# Shaping a minibinder against an orotidine 5'-phosphate decarboxylase domain

The surface covered by this binder combined hydrophobic side chains from several strands with loops offering exposed backbone and acidic groups. It belonged to an orotidine 5'-phosphate decarboxylase domain-containing protein from Alphaproteobacteria. All structures and binding effects here were computed, and none should be taken as an experimental result.

Target sequence: MLLQVAFDKPEHLALLPQMKEFADIIEIGTPLLKRLGLSAITTARELCPDVMVLADTKTVDAGQFEADMVFGAGAAFMTVLSCASSATHEAVGKRAAAFGATVIVDTITESGKAELLPLNAVFPESFGYVAVHSPTDARLAGNTSTSHIDAVRKMHDRGFLVSLAGGIGPDTLEAVIAVEPEILVVGSAITESASPKEVTRWIRDRLLNPGRGWPWDRR

Starting minibinder, 63 residues: MKTAEERRERELYLRARREVYRSLSPSEQREYARYRPNGSPKSSFWVRFERKVRRLFRKEVAR

The binder's first helix lay along target residues His156 to Leu161, while its second reached the target's N-terminus, Met52, Phe77 and Tyr129. Each variant was made from, and compared with, the best design so far, called the baseline.

## Variant 1

My guess from the modelling is that Leu14Ile, Gln29Trp, Arg30Gln and Arg34Phe together greatly weakened binding. No reliable bound arrangement emerged. In the baseline, binder Arg30 formed a salt bridge with target Asp24, and binder Gln29 hydrogen-bonded to the backbone of target Met1. Neutralizing the first and enlarging the second may have loosened that edge of the interface.

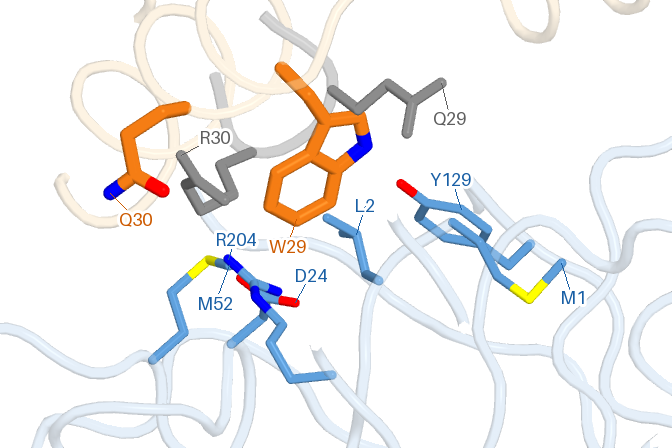
Gln29Trp and Arg30Gln overlaid on the earlier pose, with old side chains gray, new ones orange, and target residues including Met1, Leu2 and Asp24 blue. In every panel, a dashed line is a polar contact in that particular model; a bond that most other predictions lack is treated as absent in the text.

## Variant 2

The short version for Tyr21Phe, Gln29Pro, Tyr32Ala and Arg36Gln: much worse predicted binding. The binder could not be placed with confidence. Its Tyr21 and Tyr32 had both rested against target Leu161. Alanine would remove part of that aromatic cover, and proline could have disturbed the second helix.

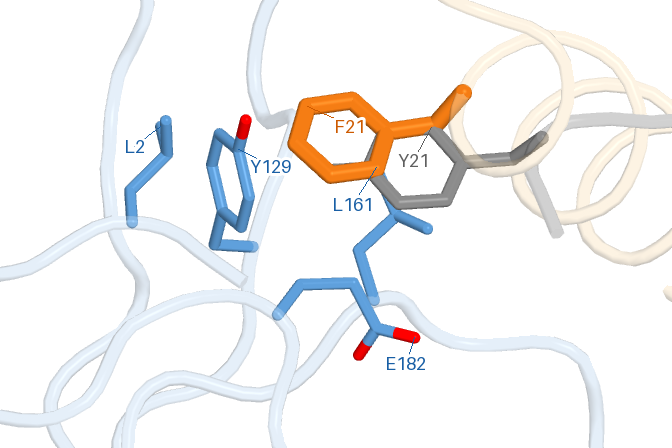
Tyr21Phe with target Leu2, Tyr129, Leu161 and Glu182.

## Variant 3

In silico, the Tyr21Asn and Arg34Leu variant's predicted affinity declined relative to the baseline. Binder Tyr21 had lain against target Leu161 and Glu182, whereas the smaller asparagine reached only the former. Binder Leu14 also lost target Phe160. Leucine at binder position 34 still met target Met52, so the missing ring seemed the likelier cause.

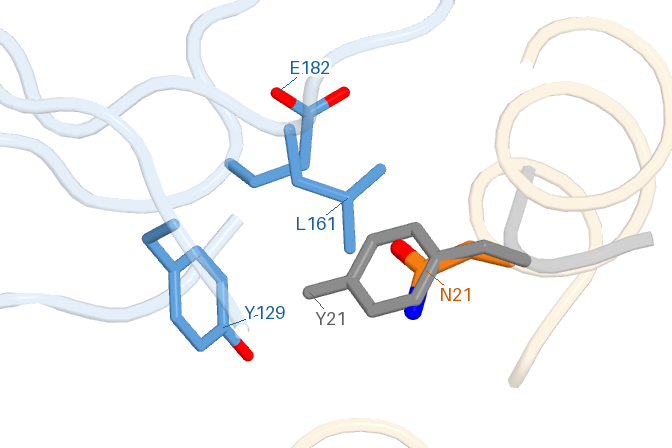
Tyr21Asn with target Tyr129, Leu161 and Glu182.

## Variant 4

In simulations of the complex, the Leu14Met, Arg18Glu, Tyr21Phe and Arg30Glu variant was predicted to bind far less favorably than the baseline. Its placement was uncertain. Binder Arg18 and Arg30 had formed salt bridges with target Glu182 and Asp24, respectively, and reversing their charges probably turned attraction into repulsion.

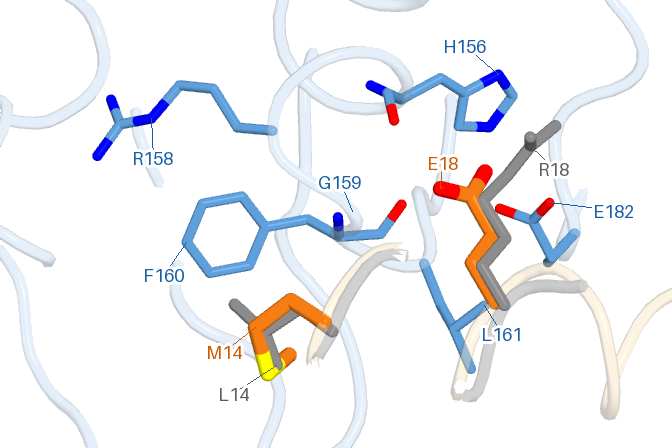
Arg18Glu and Leu14Met overlaid on the earlier pose, with target His156, Phe160, Leu161 and Glu182.

## Variant 5

My guess, going by the prediction, is that Pro26Leu with Arg36Asn strengthened binding. Binder position 36 traded a hydrogen bond to the backbone of target Glu125 for packing against target Gly100. Binder Arg34 and Arg10 gained hydrogen bonds to the target backbone at Gly100 and Ala121, respectively. Binder Leu26 only grazed the target, so a better-seated loop was a plausible explanation, though neither mutation was tested alone. Both were carried into the new baseline.

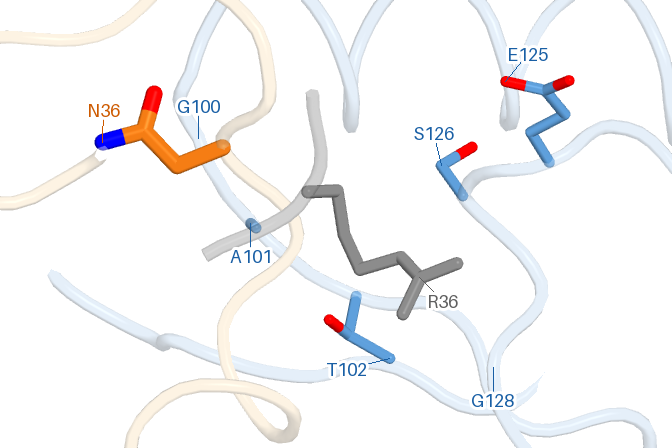
Arg36Asn with target Gly100, Thr102 and Glu125.

## Variant 6

The short version for Lys2Leu, Tyr32Phe, Asn36Pro and Asn38Ser: better predicted binding. Previously idle binder positions joined in, as Leu2 settled against target Asn120 and Val122, and binder Ser38 hydrogen-bonded to the backbone of target Ala97. Binder Phe32 held target Tyr129 and Leu161 without needing a hydroxyl.

Binder Pro36 made little contact but may have stiffened the loop, where neighboring Pro37 now met target Gly100. The gains apparently outweighed binder Tyr35 losing a backbone bond to target Ala101 and packing against target Thr102. All four mutations entered the baseline.

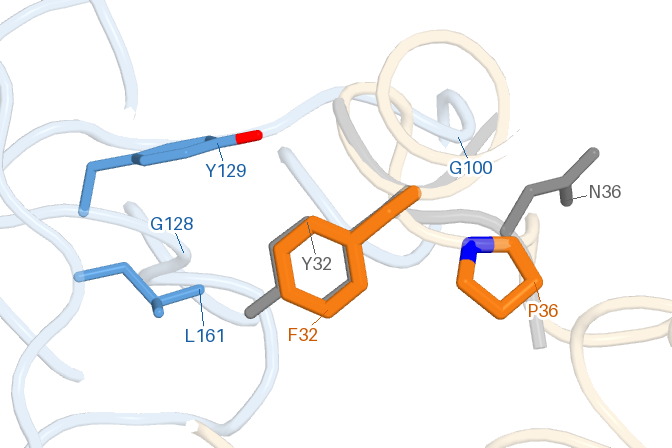
Tyr32Phe and Asn36Pro with target Gly100, Tyr129 and Leu161.

## Variant 7

In silico, computed affinity fell far below the baseline with Leu14Ile, Tyr21His, Gln29Trp and Ser38Tyr. The binder shifted, its position 38 losing hydrogen bonding to target Ala97 and its position 14 leaving target Phe160. The histidine and tryptophan both found target Leu2, but new contacts in a displaced pose evidently did not repay the losses.

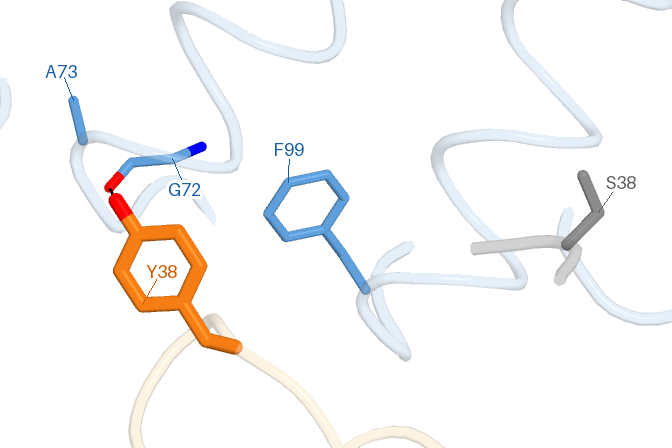
Ser38Tyr with target Gly72, Ala73 and Phe99, the old binder overlaid on the new pose.

## Variant 8

In simulations, the Arg15Ser, Arg22Val, Gln29Asn and Tyr35His variant's modelled binding was much less favorable than the baseline's. No trustworthy pose was found. Binder Arg15 and Gln29 had hydrogen-bonded to the target backbone at Asp157 and Met1, respectively, and their shorter replacements may have lacked the reach.

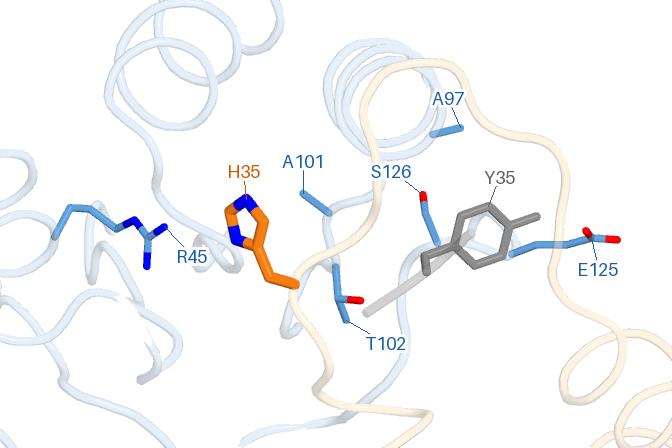
Tyr35His overlaid on the earlier pose, with target Ala97, Thr102, Glu125 and Ser126.

## Variant 9

My reading of the prediction is that Leu14Phe, Arg17Gln, Tyr21Gln and Leu26Val sharply weakened binding. The bound geometry was unresolved. Binder Arg17 and Leu26 had been marginal, whereas its Leu14 and Tyr21 had covered target Gly159 to Leu161. Crowding that loop at one end and uncovering it at the other could explain the loss.

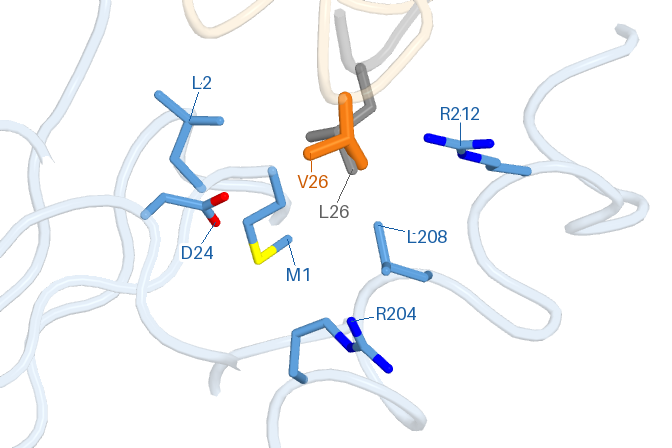
Leu26Val with target Met1, Leu2, Arg204 and Leu208.

## Variant 10

The short version for Thr3Ser, Arg10Gln, Tyr35Gly and Ser38Pro: likely no change in predicted binding. Binder position 35 lost its side-chain contacts but kept its backbone hydrogen bond to target Thr102. Binder position 38 exchanged bonding to target Ala97 for packing against target Phe99 and Gly100. New hydrogen bonds from binder Gln10 and Arg17 to the target backbone may have offset the losses. The baseline stayed as it was.

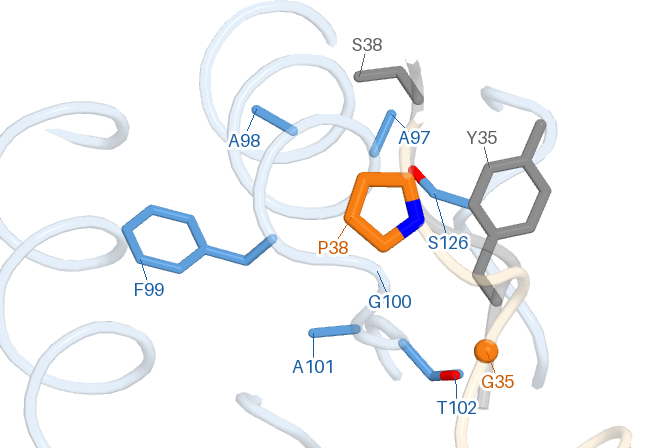
Tyr35Gly and Ser38Pro with target Ala97, Phe99, Gly100 and Thr102.

## Variant 11

In silico, the Arg18His, Leu26Phe, Tyr35His and Pro37Glu variant's predicted affinity declined steeply from the baseline. The binder adopted a different pose. Its Arg18 had linked target His156 and Glu182, but the histidine ended up by target Met52, Phe77 and Tyr129. Shorter and mostly uncharged, histidine probably could not hold the original anchor point.

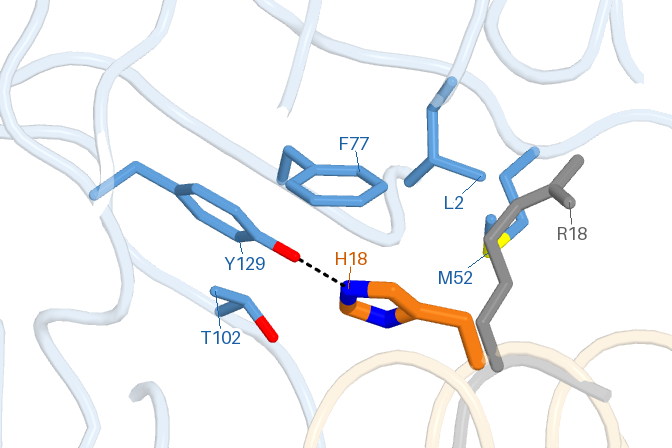
Arg18His with target Met52, Phe77, Thr102 and Tyr129, the old binder overlaid on the new pose.

## Variant 12

In simulations, the Arg7Glu, Phe32Pro, Tyr35Gly and Ser38Pro variant was predicted to bind far less favorably than the baseline. The pose moved, with binder position 7 losing target Leu119 and Asn120, and binder position 32 giving up its close fit against target Tyr129 and Leu161. The last two mutations had been tolerated in variant 10, so suspicion fell on the charge reversal or the proline placed in a helix.

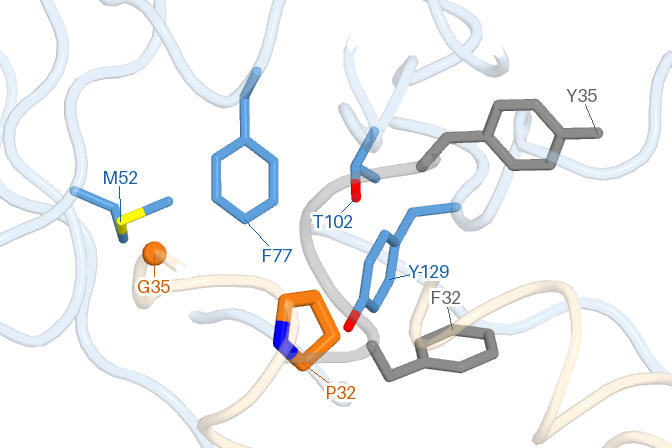
Tyr35Gly and Phe32Pro with target Met52, Phe77, Thr102 and Tyr129, the old binder overlaid on the new pose.

## Variant 13

My guess from the computed result is that Arg15Glu, Tyr21Ser, Phe32Leu and Tyr35Arg weakened binding. Binder positions 21 and 32 now merely brushed target Leu161, and binder position 15 lost its hydrogen bond to the backbone of target Asp157. A new salt bridge from binder Arg35 to target Glu125 apparently could not compensate.

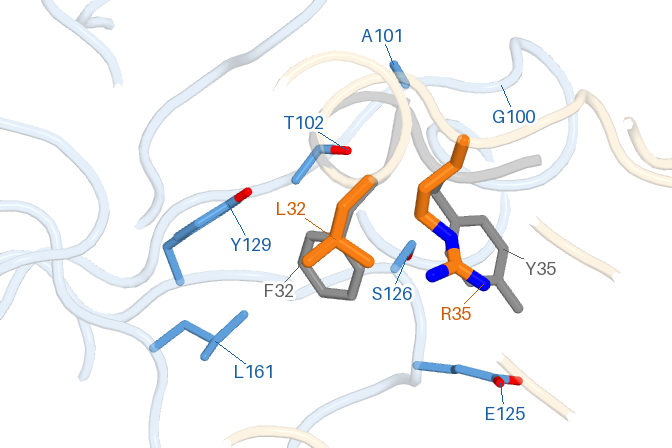
Tyr35Arg and Phe32Leu with target Glu125, Ser126, Tyr129 and Leu161.

## Variant 14

The short version for Arg10Ala, Arg17Gln, Gln29Trp and Ala33Arg: far worse expected binding. No convincing complex emerged. Binder Ala33 had nestled against target Met52 and Phe77 while its backbone bonded to target Thr102. A long, charged arginine probably fitted this hydrophobic spot poorly, although the other mutations may have contributed.

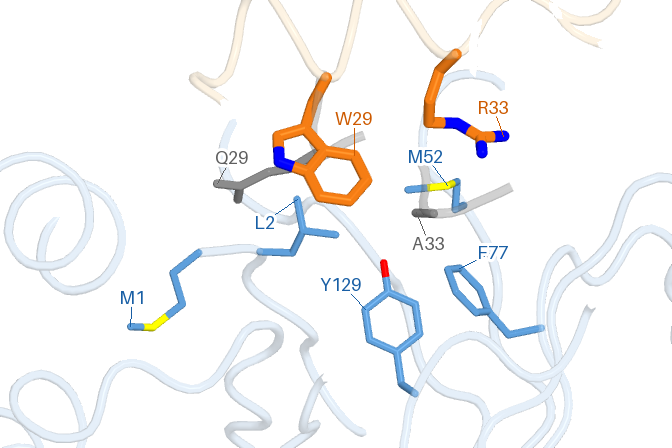
Ala33Arg and Gln29Trp overlaid on the earlier pose, with target Met1, Met52 and Phe77.

## Variant 15

In silico, the Arg10Glu and Leu14Met variant's modelled affinity was about level with the baseline. Flexible methionine preserved the packing against target Gly159 and Phe160. Binder position 10 stayed on target Val122, losing its hydrogen bonds to the target backbone but also removing a positive charge near target Arg158. Those effects may have cancelled. Neither mutation was kept.

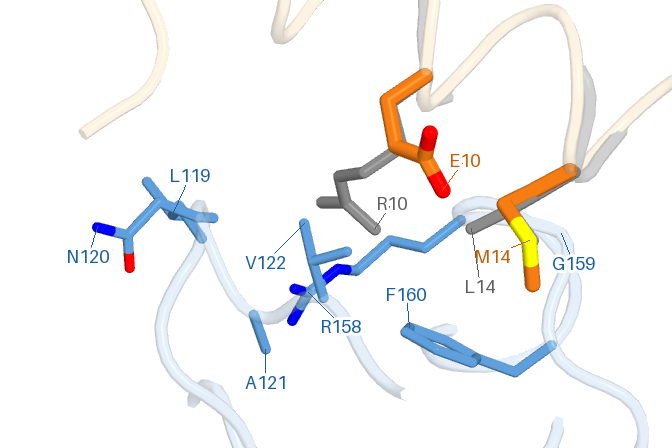
Leu14Met and Arg10Glu with target Val122, Arg158, Gly159 and Phe160.

## Variant 16

In simulations, the Arg7Ile, Arg15His, Arg17Ser and Tyr35Ser variant was predicted to bind less favorably than the baseline. Binder position 7 largely withdrew from target Leu119 and Asn120, and binder position 15 no longer bonded to target Asp157. Binder Ser35 hydrogen-bonded to target Thr102 but lacked the ring's packing. Several modest losses may have added up.

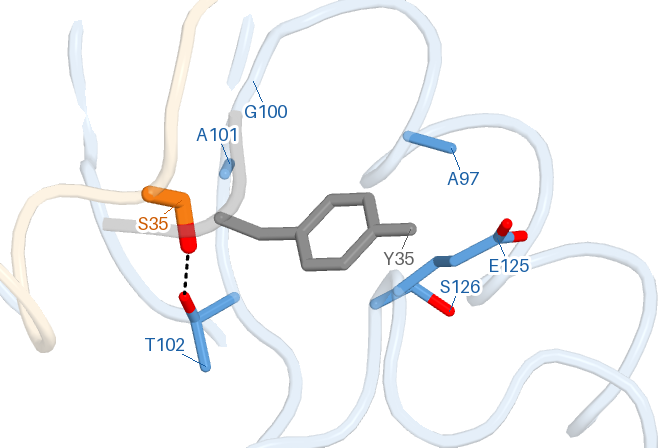
Tyr35Ser with target Ala97, Thr102, Glu125 and Ser126.

## Variant 17

My guess from the modelling is that Arg18Asn, Leu26Asp, Gln29Met and Arg34Tyr severely weakened binding. The binder had no dependable placement. Asparagine could not reproduce binder Arg18's salt bridge with target Glu182, nor could methionine readily replace binder Gln29's hydrogen bond to target Met1. Either loss may have mattered.

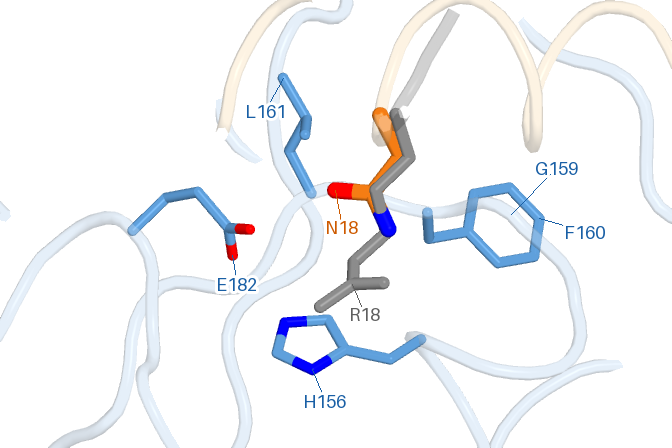
Arg18Asn with target His156, Gly159, Leu161 and Glu182.

## What the target wants from a binder

The best design was variant 6, predicted to bind far better than the start and with a confidently modelled interface. Its net mutations were Lys2Leu, Pro26Leu, Tyr32Phe, Arg36Pro and Asn38Ser.

Final sequence: MLTAEERRERELYLRARREVYRSLSLSEQREFARYPPSGSPKSSFWVRFERKVRRLFRKEVAR

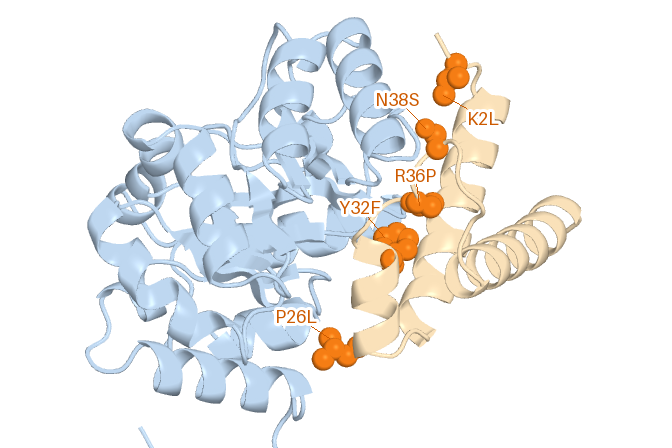
The final complex, with the target pale blue, the binder pale orange and side chains differing from the start as orange spheres.

Because mutations always came in groups, the preferences of single positions remained inferences. At the center, the predictions favored binder Arg18 reaching target His156 and Glu182, with aromatic rings at binder positions 21 and 32 around target Leu161. They also favored leucine or methionine at binder position 14, and a small binder residue at 33 against target Met52 and Phe77.

Around that center, they favored long polar side chains at binder Arg7, Arg15, Gln29, Arg30 and Arg34, meeting the target's loops, exposed backbone and Asp24. The improvements came with a hydrophobic binder residue at position 2 near target Val122, and a binder loop at 36 to 38 fitted against target Ala97 and Gly100. Binder positions 10, 35 and 38 tolerated change in some combinations.

The predictions argued against acidic residues at binder positions 18 and 30, prolines at 29 and 32, bulk at 29 and 33, and shrinking the rings at 21 and 32.